Researcher: The target is a lipocalin-like domain-containing protein from Acinetobacter.

Target sequence: MNISWLKFLFLFLLISYTHAETNLIGIWQGVYENQKVKMPQDRFKECLIKNRTLTISTTNIVDEIKSFTCDLGNGKYSRFENWQKRSEIDSIIEKENYYLVHYSHCWFNCYEKYKKKDQSSIALEYKNDISIFTKIK

Starting minibinder: MTLTAIRRVADAVKDELPDGVIDVLDMDDAGYVRIRVRVGGDEIPVRVSTDLSPEEVAAALRAFRDFLRRSR

This is the structural model for those sequences.
């Protein structure tokens, strides 16, 4: 037993620790799952969700809605401008059924749960609203 | 719809949930009414066509308001 083995073990641990990437890192596309109700609010919701992406890195989340024109089903359209919000993050903590994201510039409730829905889908919940995303990169 | 009518709809949507602000600004060169929807520190610019019905304008504003409420 020698010091060289301990150096390899420490290096191995450090490499593993610094490569602790989560499946949350990537690009996520909004998915609209409500197909049964075509009330006006549902049409706009569908347009919003289908044009929404989350780009998640180790340091930030970019929540973006691409510019779109929403067909209202009667030859009328509404145009919405590109919008984005960049949120800096301190950490991502992986749990069994969700990721816990800690945002940097928040005084209260600086955490958000990104629930694991299945192998390539996550959900963000806020009160009674659920936003579903599927990983595309 | 007129600008005044769109303001009336926006005020009604704002009053449903008083944790947000909906400001109707003006009409742009393409005939869209510019509206600012704000909840907390987040805001989104929205452009609505004047050929929408009151229900369609309300639905658009509610969708954006609800989206911003999910953003913390």
């Amino acid at each position: 037993m020698n010091i060289s083995w301990l150096k390899f073990l420490f290096l191995f641990l450090l490499i593993s620790y610094t490569h602790a990437e989560t499946n949350l890192i990537g690009i996520w596309q909004g998915v609209y799952e409500n197909q049964k109700v075509k009330m006006p609010q549902d049409r706009f919701k569908e347009c919003l969700i289908k044009n929404r992406t989350l780009t998640i890195s180790t340091t930030n989340i970019v929540d973006e809605i691409k510019s779109f024109t929403c067909d209202l089903g009667n030859g009328k359209y509404s145009r919405f401008e590109n919008w984005q919000k960049r949120s800096e993050i301190d950490s991502i903590i992986e749990k069994e059924n969700y990721y816990l994201v800690h945002y940097s510039h928040c005084w209260f409730n600086c955490y958000e749960k990104y629930k694991k829905k299945d192998q390539s889908s996550i959900a963000l919940e806020y009160k009674n609203d659920i936003s579903i995303f599927t990983k595309i990169k | 719809m007129t600008l005044t009518a769109i303001r009336r709809v926006a005020d009604a949507v704002k009053d449903e949930l008083p944790d947000g602000v909906i400001d109707v600004l003006d009409m742009d060169d393409a005939g869209y009414v510019r509206i600012r929807v704000r909840v907390g520190g987040d805001e989104i610019p929205v452009r609505v066509s004047t050929d929408l019905s009151p229900e369609e304008v309300a639905a658009a504003l509610r969708a954006f308001r609800d989206f911003l409420r999910r953003s913390r």

Modeller: Every structure and binding outcome here is a computed prediction, not a measurement.

Researcher: The first trial changes the binder with D42Q, V48S and F67W. D42 forms a salt bridge with target K85, V48 grazes target S78, and F67 packs against target R52, I65 and W83. Does the variant at least match the starting design, our reference?

Modeller: No, it is predicted to fall short. No reliable pose emerges, so the cause is unclear.

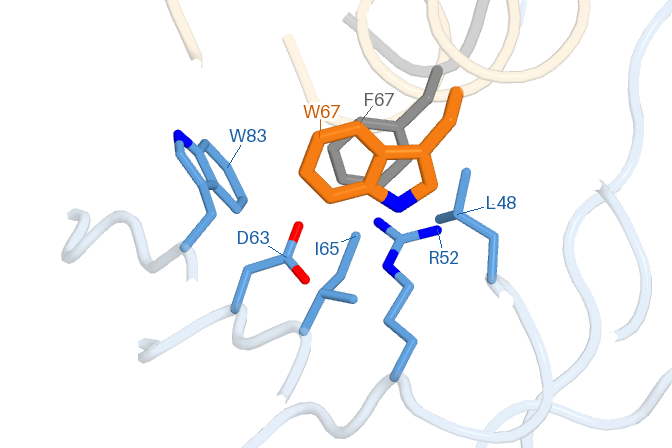
F67W near target R52, I65 and W83, with old side chains gray, new ones orange and target residues blue. These views use one predicted model apiece and draw its polar contacts as dashes; the text goes by what most predictions agree on, which may be fewer bonds.

Researcher: Next come D66Q, F67S and L68F. D66 brushes target D129, while F67 and L68 both contact target W83. Improvement or regression?

Modeller: A predicted regression, with no dependable pose. Serine gives up a large hydrophobic surface, which may contribute.

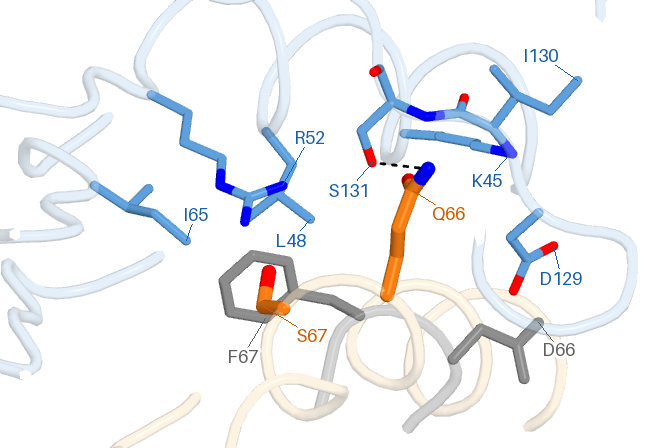
F67S and D66Q near target R52, I65 and D129.

Researcher: Take S49P, A63G and R69H. S49 skims target Y77 and S78, A63 rests on target F44, and R69 sits near the like-charged target K127. Stronger grip or weaker?

Modeller: Weaker, by prediction, and the placement is uncertain. Proline in a strand and glycine in a helix could each be destabilizing.

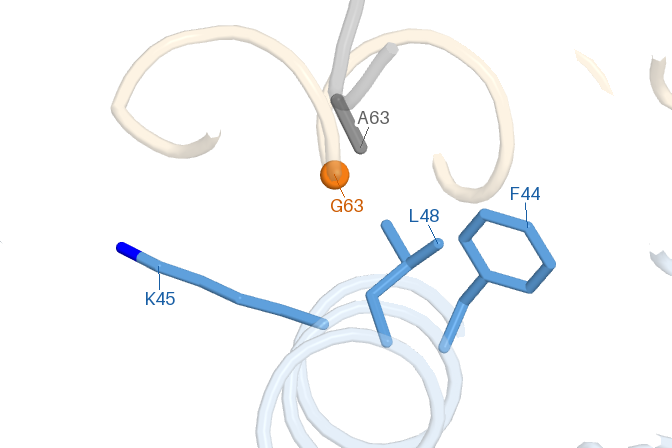
A63G near target F44, K45 and L48.

Researcher: Do P45I, L52F and D66F help or hurt? P45 grazes target E81 and W83, L52 contacts target L72 and K76, and D66 brushes target D129.

Modeller: Neither; predicted binding is about level, though without a trustworthy pose. The reference stays.

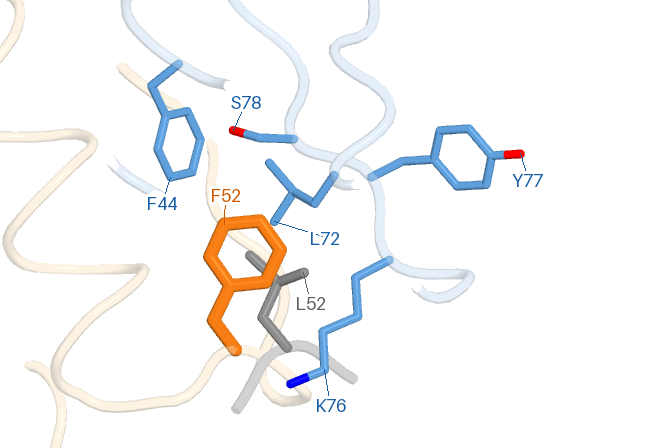
L52F near target F44, L72 and K76.

Researcher: Do E43S, R47L and S49D improve the fit? E43's backbone hydrogen-bonds to target W83, R47 pairs with target E81, and S49 skims target Y77 and S78.

Modeller: No, predicted binding worsens, and no convincing pose is available to explain why.

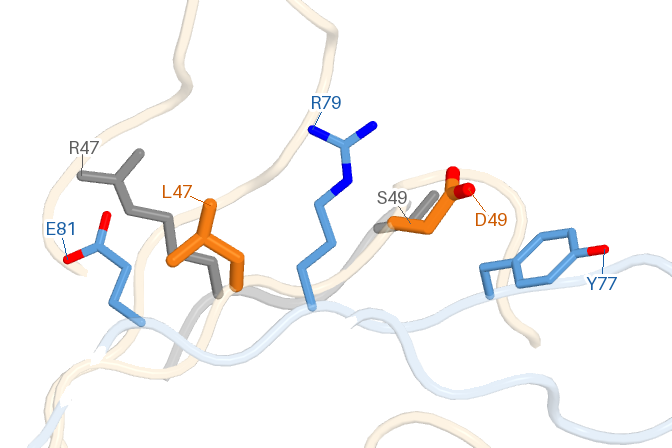
R47L and S49D near target Y77, R79 and E81.

Researcher: Now Y32W, F64Y and R70D. Y32 lies against target R79, F64 against target L48 and F80, and R70 against target Y126 and D129. Does this clear the bar?

Modeller: Yes, by a wide predicted margin, and it becomes the reference. W32 covers target Y77, S78 and R79. Y64 keeps the ring's contacts, adds target F44 and hydrogen-bonds to target S78. D70 retains target Y126, despite a like charge at nearby D129.

Binder P45 and S49 gain hydrogen bonds to the target's backbone, while D42 loses its salt bridge. Broader aromatic packing and better strand pairing plausibly explain the gain, but no substitution is isolated.

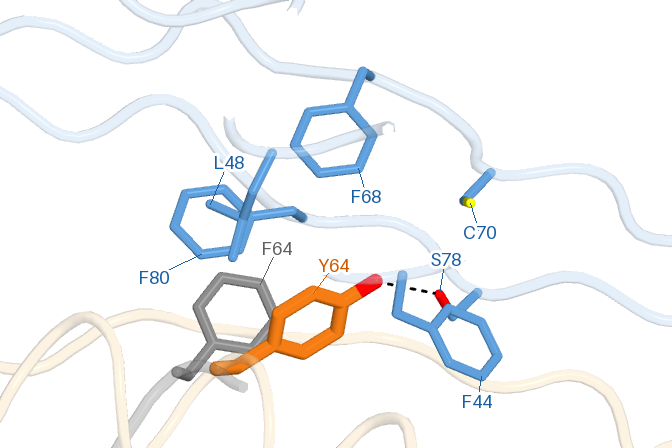
F64Y near target F44, L48, S78 and F80.

Researcher: Building on that, consider W32F, D42M and I44P. W32 spans target Y77 to R79, D42 grazes target W83, and I44 packs against target F80 and W83. A step forward or back?

Modeller: A large predicted step back, with no reliable pose. Proline lacks a backbone NH and may distort the binding strand.

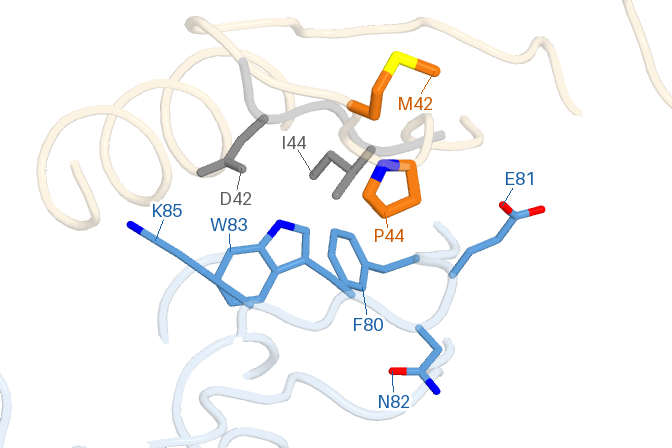
I44P and D42M near target F80, W83 and K85.

Researcher: What about P45N, R47Q and A59G? P45 pairs backbones with target E81. R47 does so with target R79 and forms a salt bridge to E81. A59 rests on target P40, Q41 and F44. Does the grip tighten or loosen?

Modeller: It is predicted to tighten, so all three carry forward. N45 and Q47 preserve the pairing, and Q47 loses the salt bridge but adds a backbone hydrogen bond involving target S78. G59 makes little contact, while binder L52 reaches target F44 and R62 reaches target Q41. Removing proline may relax the strand.

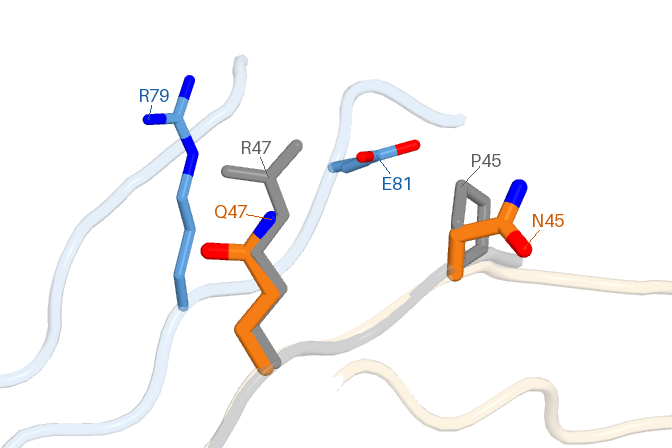
R47Q and P45N near target R79 and E81.

Researcher: Do D42Q, E43T and I44P help or hurt? D42 has no stable contact, E43 brushes target W83, and I44 sits against target F80 and W83.

Modeller: They hurt predicted binding badly. Q42 and T43 only graze target W83. P44 contacts target F80 through W83, but binder Q47 and S49 lose hydrogen bonds, suggesting the strand pairing loosens.

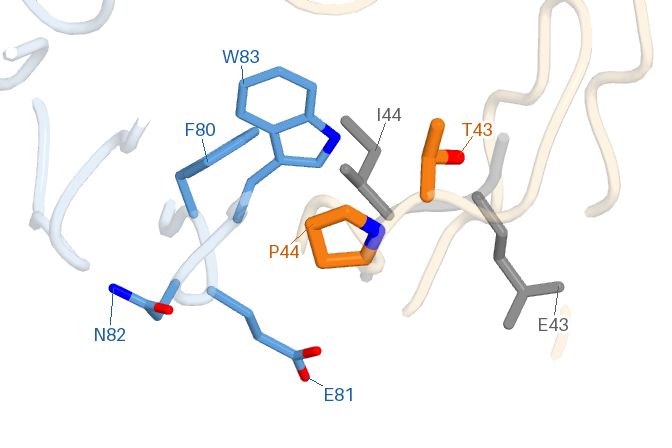
I44P and E43T near target F80, E81 and W83.

Researcher: Do Q47F, A63D and Y64W improve complementarity? Q47 pairs with target R79, and A63 contacts target F44 and K45. Y64 nestles among target F44, L48, F68 and F80, bonding to S78.

Modeller: No, predicted binding falls sharply, without a credible pose. A charge and a larger ring may suit this snug hydrophobic patch poorly.

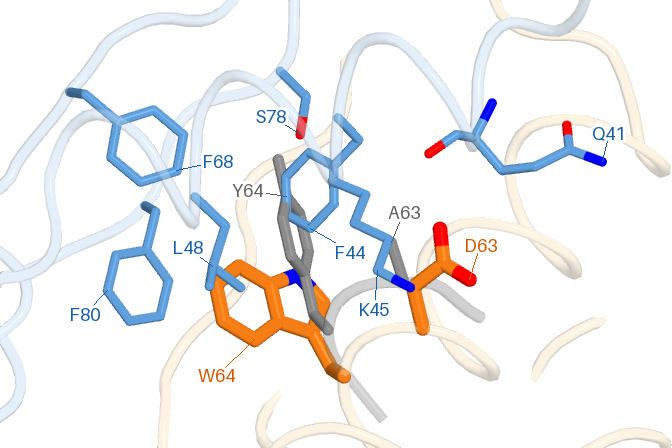
Y64W and A63D near target F44, L48 and F80.

Researcher: Try Q47Y, G59W and A63Y. Q47 pairs with target R79, G59 skims target P40, Q41 and F44, and A63 meets target F44 and K45. Is this at least as good as the reference?

Modeller: No, it is predicted to fall far short. Y47 adds target E81, W59 meets target Q41, and Y63 shifts to target K45 and L48. Binder S49 loses its bonds to target G75 and Y77, perhaps because the bulk displaces the binder.

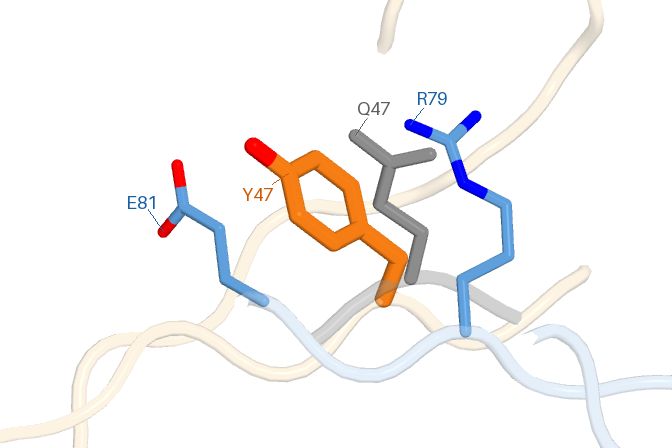
Q47Y near target R79 and E81.

Researcher: Next are Q47H, L68F and R69Y. Q47 has backbone bonds with target S78 and R79, L68 grazes target W83, and R69 grazes target N128. Better or worse?

Modeller: Predicted to be worse. F68 packs against target W83, but H47 loses the bond to target S78 and Y69 finds no steady partner. Binder L52, D70 and S71 also lose packing, which may outweigh the gain.

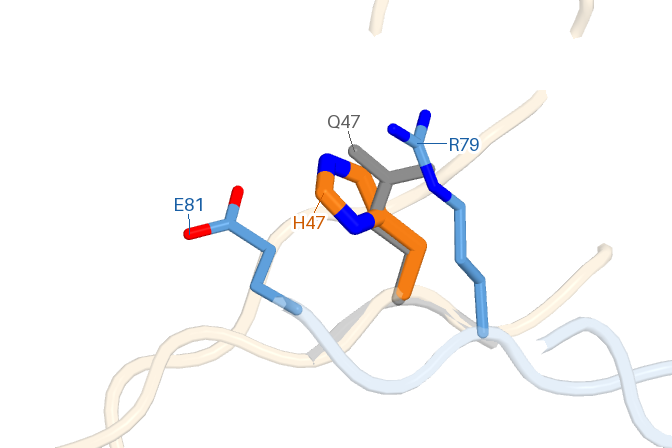
Q47H near target R79 and E81.

Researcher: How do L52M and D66E affect the grip? L52 contacts target F44 and K76, and D66 hydrogen-bonds to target Q41.

Modeller: They greatly weaken the modelled grip. M52 moves to target L72 and S78. E66 keeps its bond but nears the like-charged target D129, and binder S49 loses its bonds. Either repacking or repulsion could be responsible.

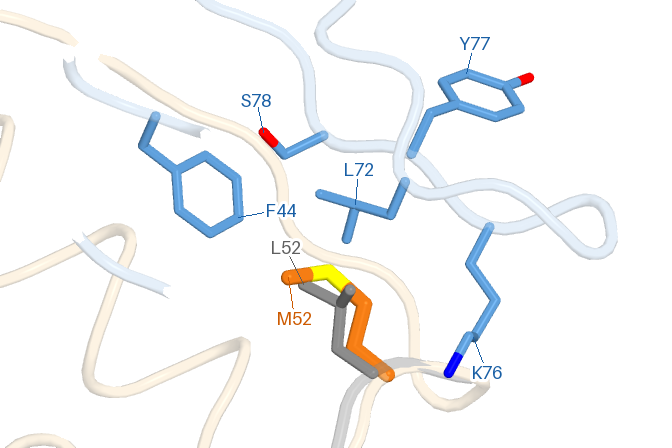
L52M near target F44, L72, K76 and S78.

Researcher: Do T4D and R69D help or hurt? T4 has no stable target contact, and R69 brushes target N128.

Modeller: They help predicted binding and enter the reference. D69 forms a salt bridge with target K127 and a hydrogen bond with N128, and binder D70 now bonds to both residues' backbones. D4 still makes no steady contact, so the charge reversal at 69 is the likelier cause, though it is not tested alone.

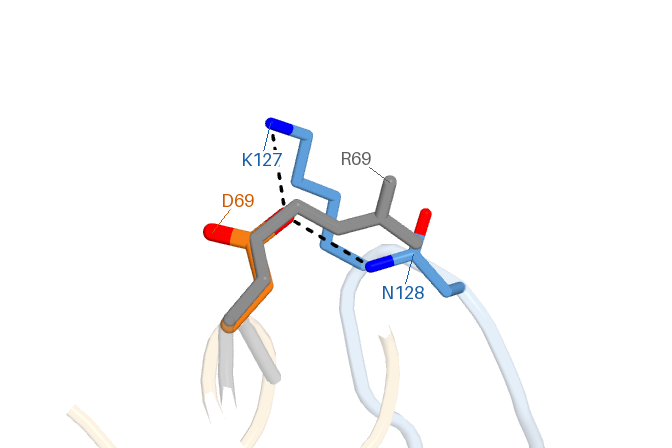
R69D near target K127 and N128.

Researcher: Do I44P and D70N improve the fit? I44 contacts target F80 and W83. D70 lies against target Y126 and bonds to K127 and N128.

Modeller: No, predicted binding drops steeply. P44 loses target F80, N70 trades its bonds for one to target D129, and binder S49 comes unfastened. All three variants containing I44P fare much worse, which implicates proline without isolating it.

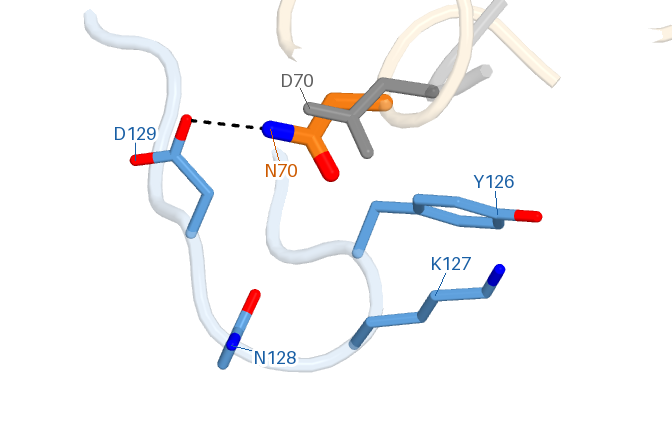
D70N near target Y126, K127, N128 and D129.

Researcher: Consider Q47F, E56N and R62L. Q47 bonds to target R79, and R62 contacts target Q41. E56 touches target P40 and L72 and forms a salt bridge with K76. Does this meet the bar?

Modeller: No, the prediction is far below it. F47 keeps the backbone pairing but loses the additional bond to target R79. N56 retains only target L72, and L62 scarcely reaches target Q41. These polar losses, with weaker anchoring at binder S49, probably contribute.

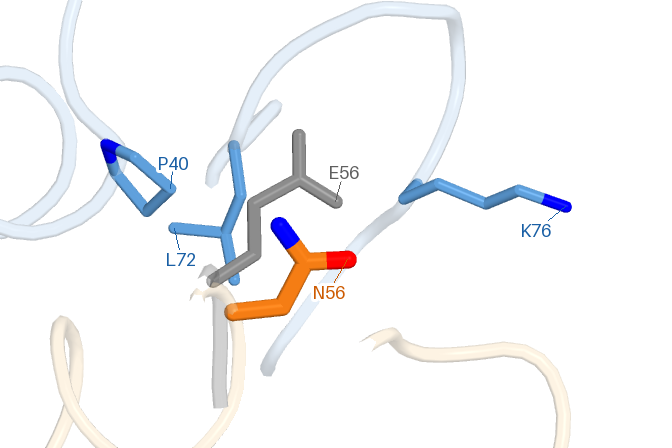
E56N near target P40, L72 and K76.

Researcher: Now A63S, L68H and S71R. A63 contacts target F44 and K45, and L68 grazes target W83. S71 packs against that tryptophan and has a backbone bond with target K85. Improvement or regression?

Modeller: A large predicted regression. S63 keeps only target F44, and H68 has no steady contact. R71 gains a salt bridge with target D63 but sits near positive K85. Binder S49 again loses its bonds, suggesting a shifted pose.

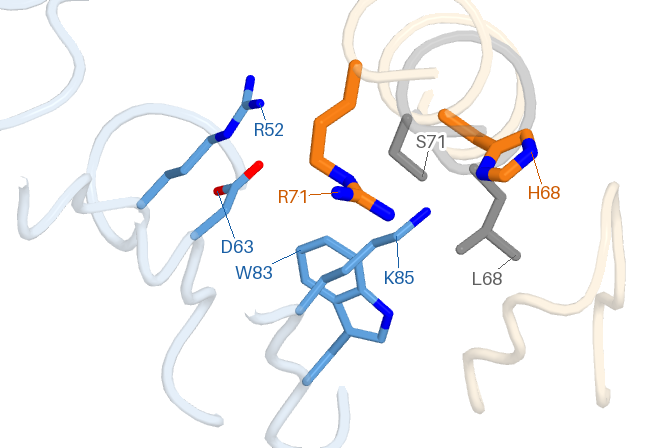
S71R and L68H near target D63, W83 and K85.

Researcher: Which design is best overall?

Modeller: The one carrying T4D, Y32W, P45N, R47Q, A59G, F64Y, R69D and R70D. It has a confidently modelled interface and is predicted to bind far better than the start.

Final sequence: MTLDAIRRVADAVKDELPDGVIDVLDMDDAGWVRIRVRVGGDEINVQVSTDLSPEEVAGALRAYRDFLDDSR

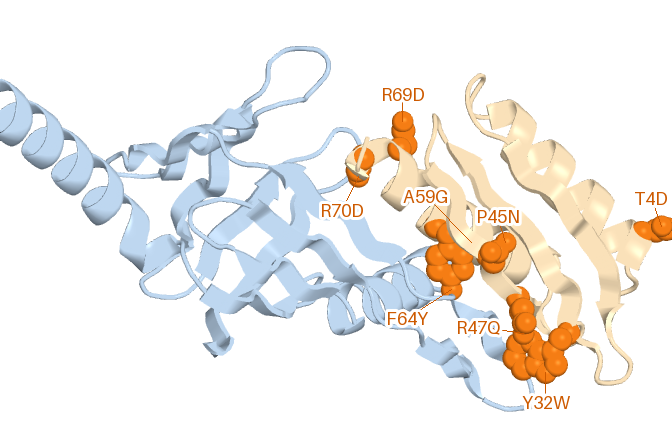
The final complex, with the target pale blue, the binder pale orange and changed side chains as orange spheres.

Researcher: What does this target want from a binder?

Modeller: The predictions favor a strand paired with target Y77 to E81 through binder N45, Q47 and S49, flanked by W32. They favor hydrophobic packing by binder I44, V46, L52, Y64 and F67 across target F44, L48, F80 and W83, with Y64's hydroxyl reaching target S78 and small residues at binder 59 and 63. Acidic side chains suit the edges: binder E56 meets target K76, while D69 and D70 engage the target's K127–N128 loop.

They disfavor proline at binder 44, rings at 47, and bulk or polarity at 63, though these substitutions always come with others. The recurring warning sign is loss of binder S49's hydrogen bonds, even when new contacts appear elsewhere.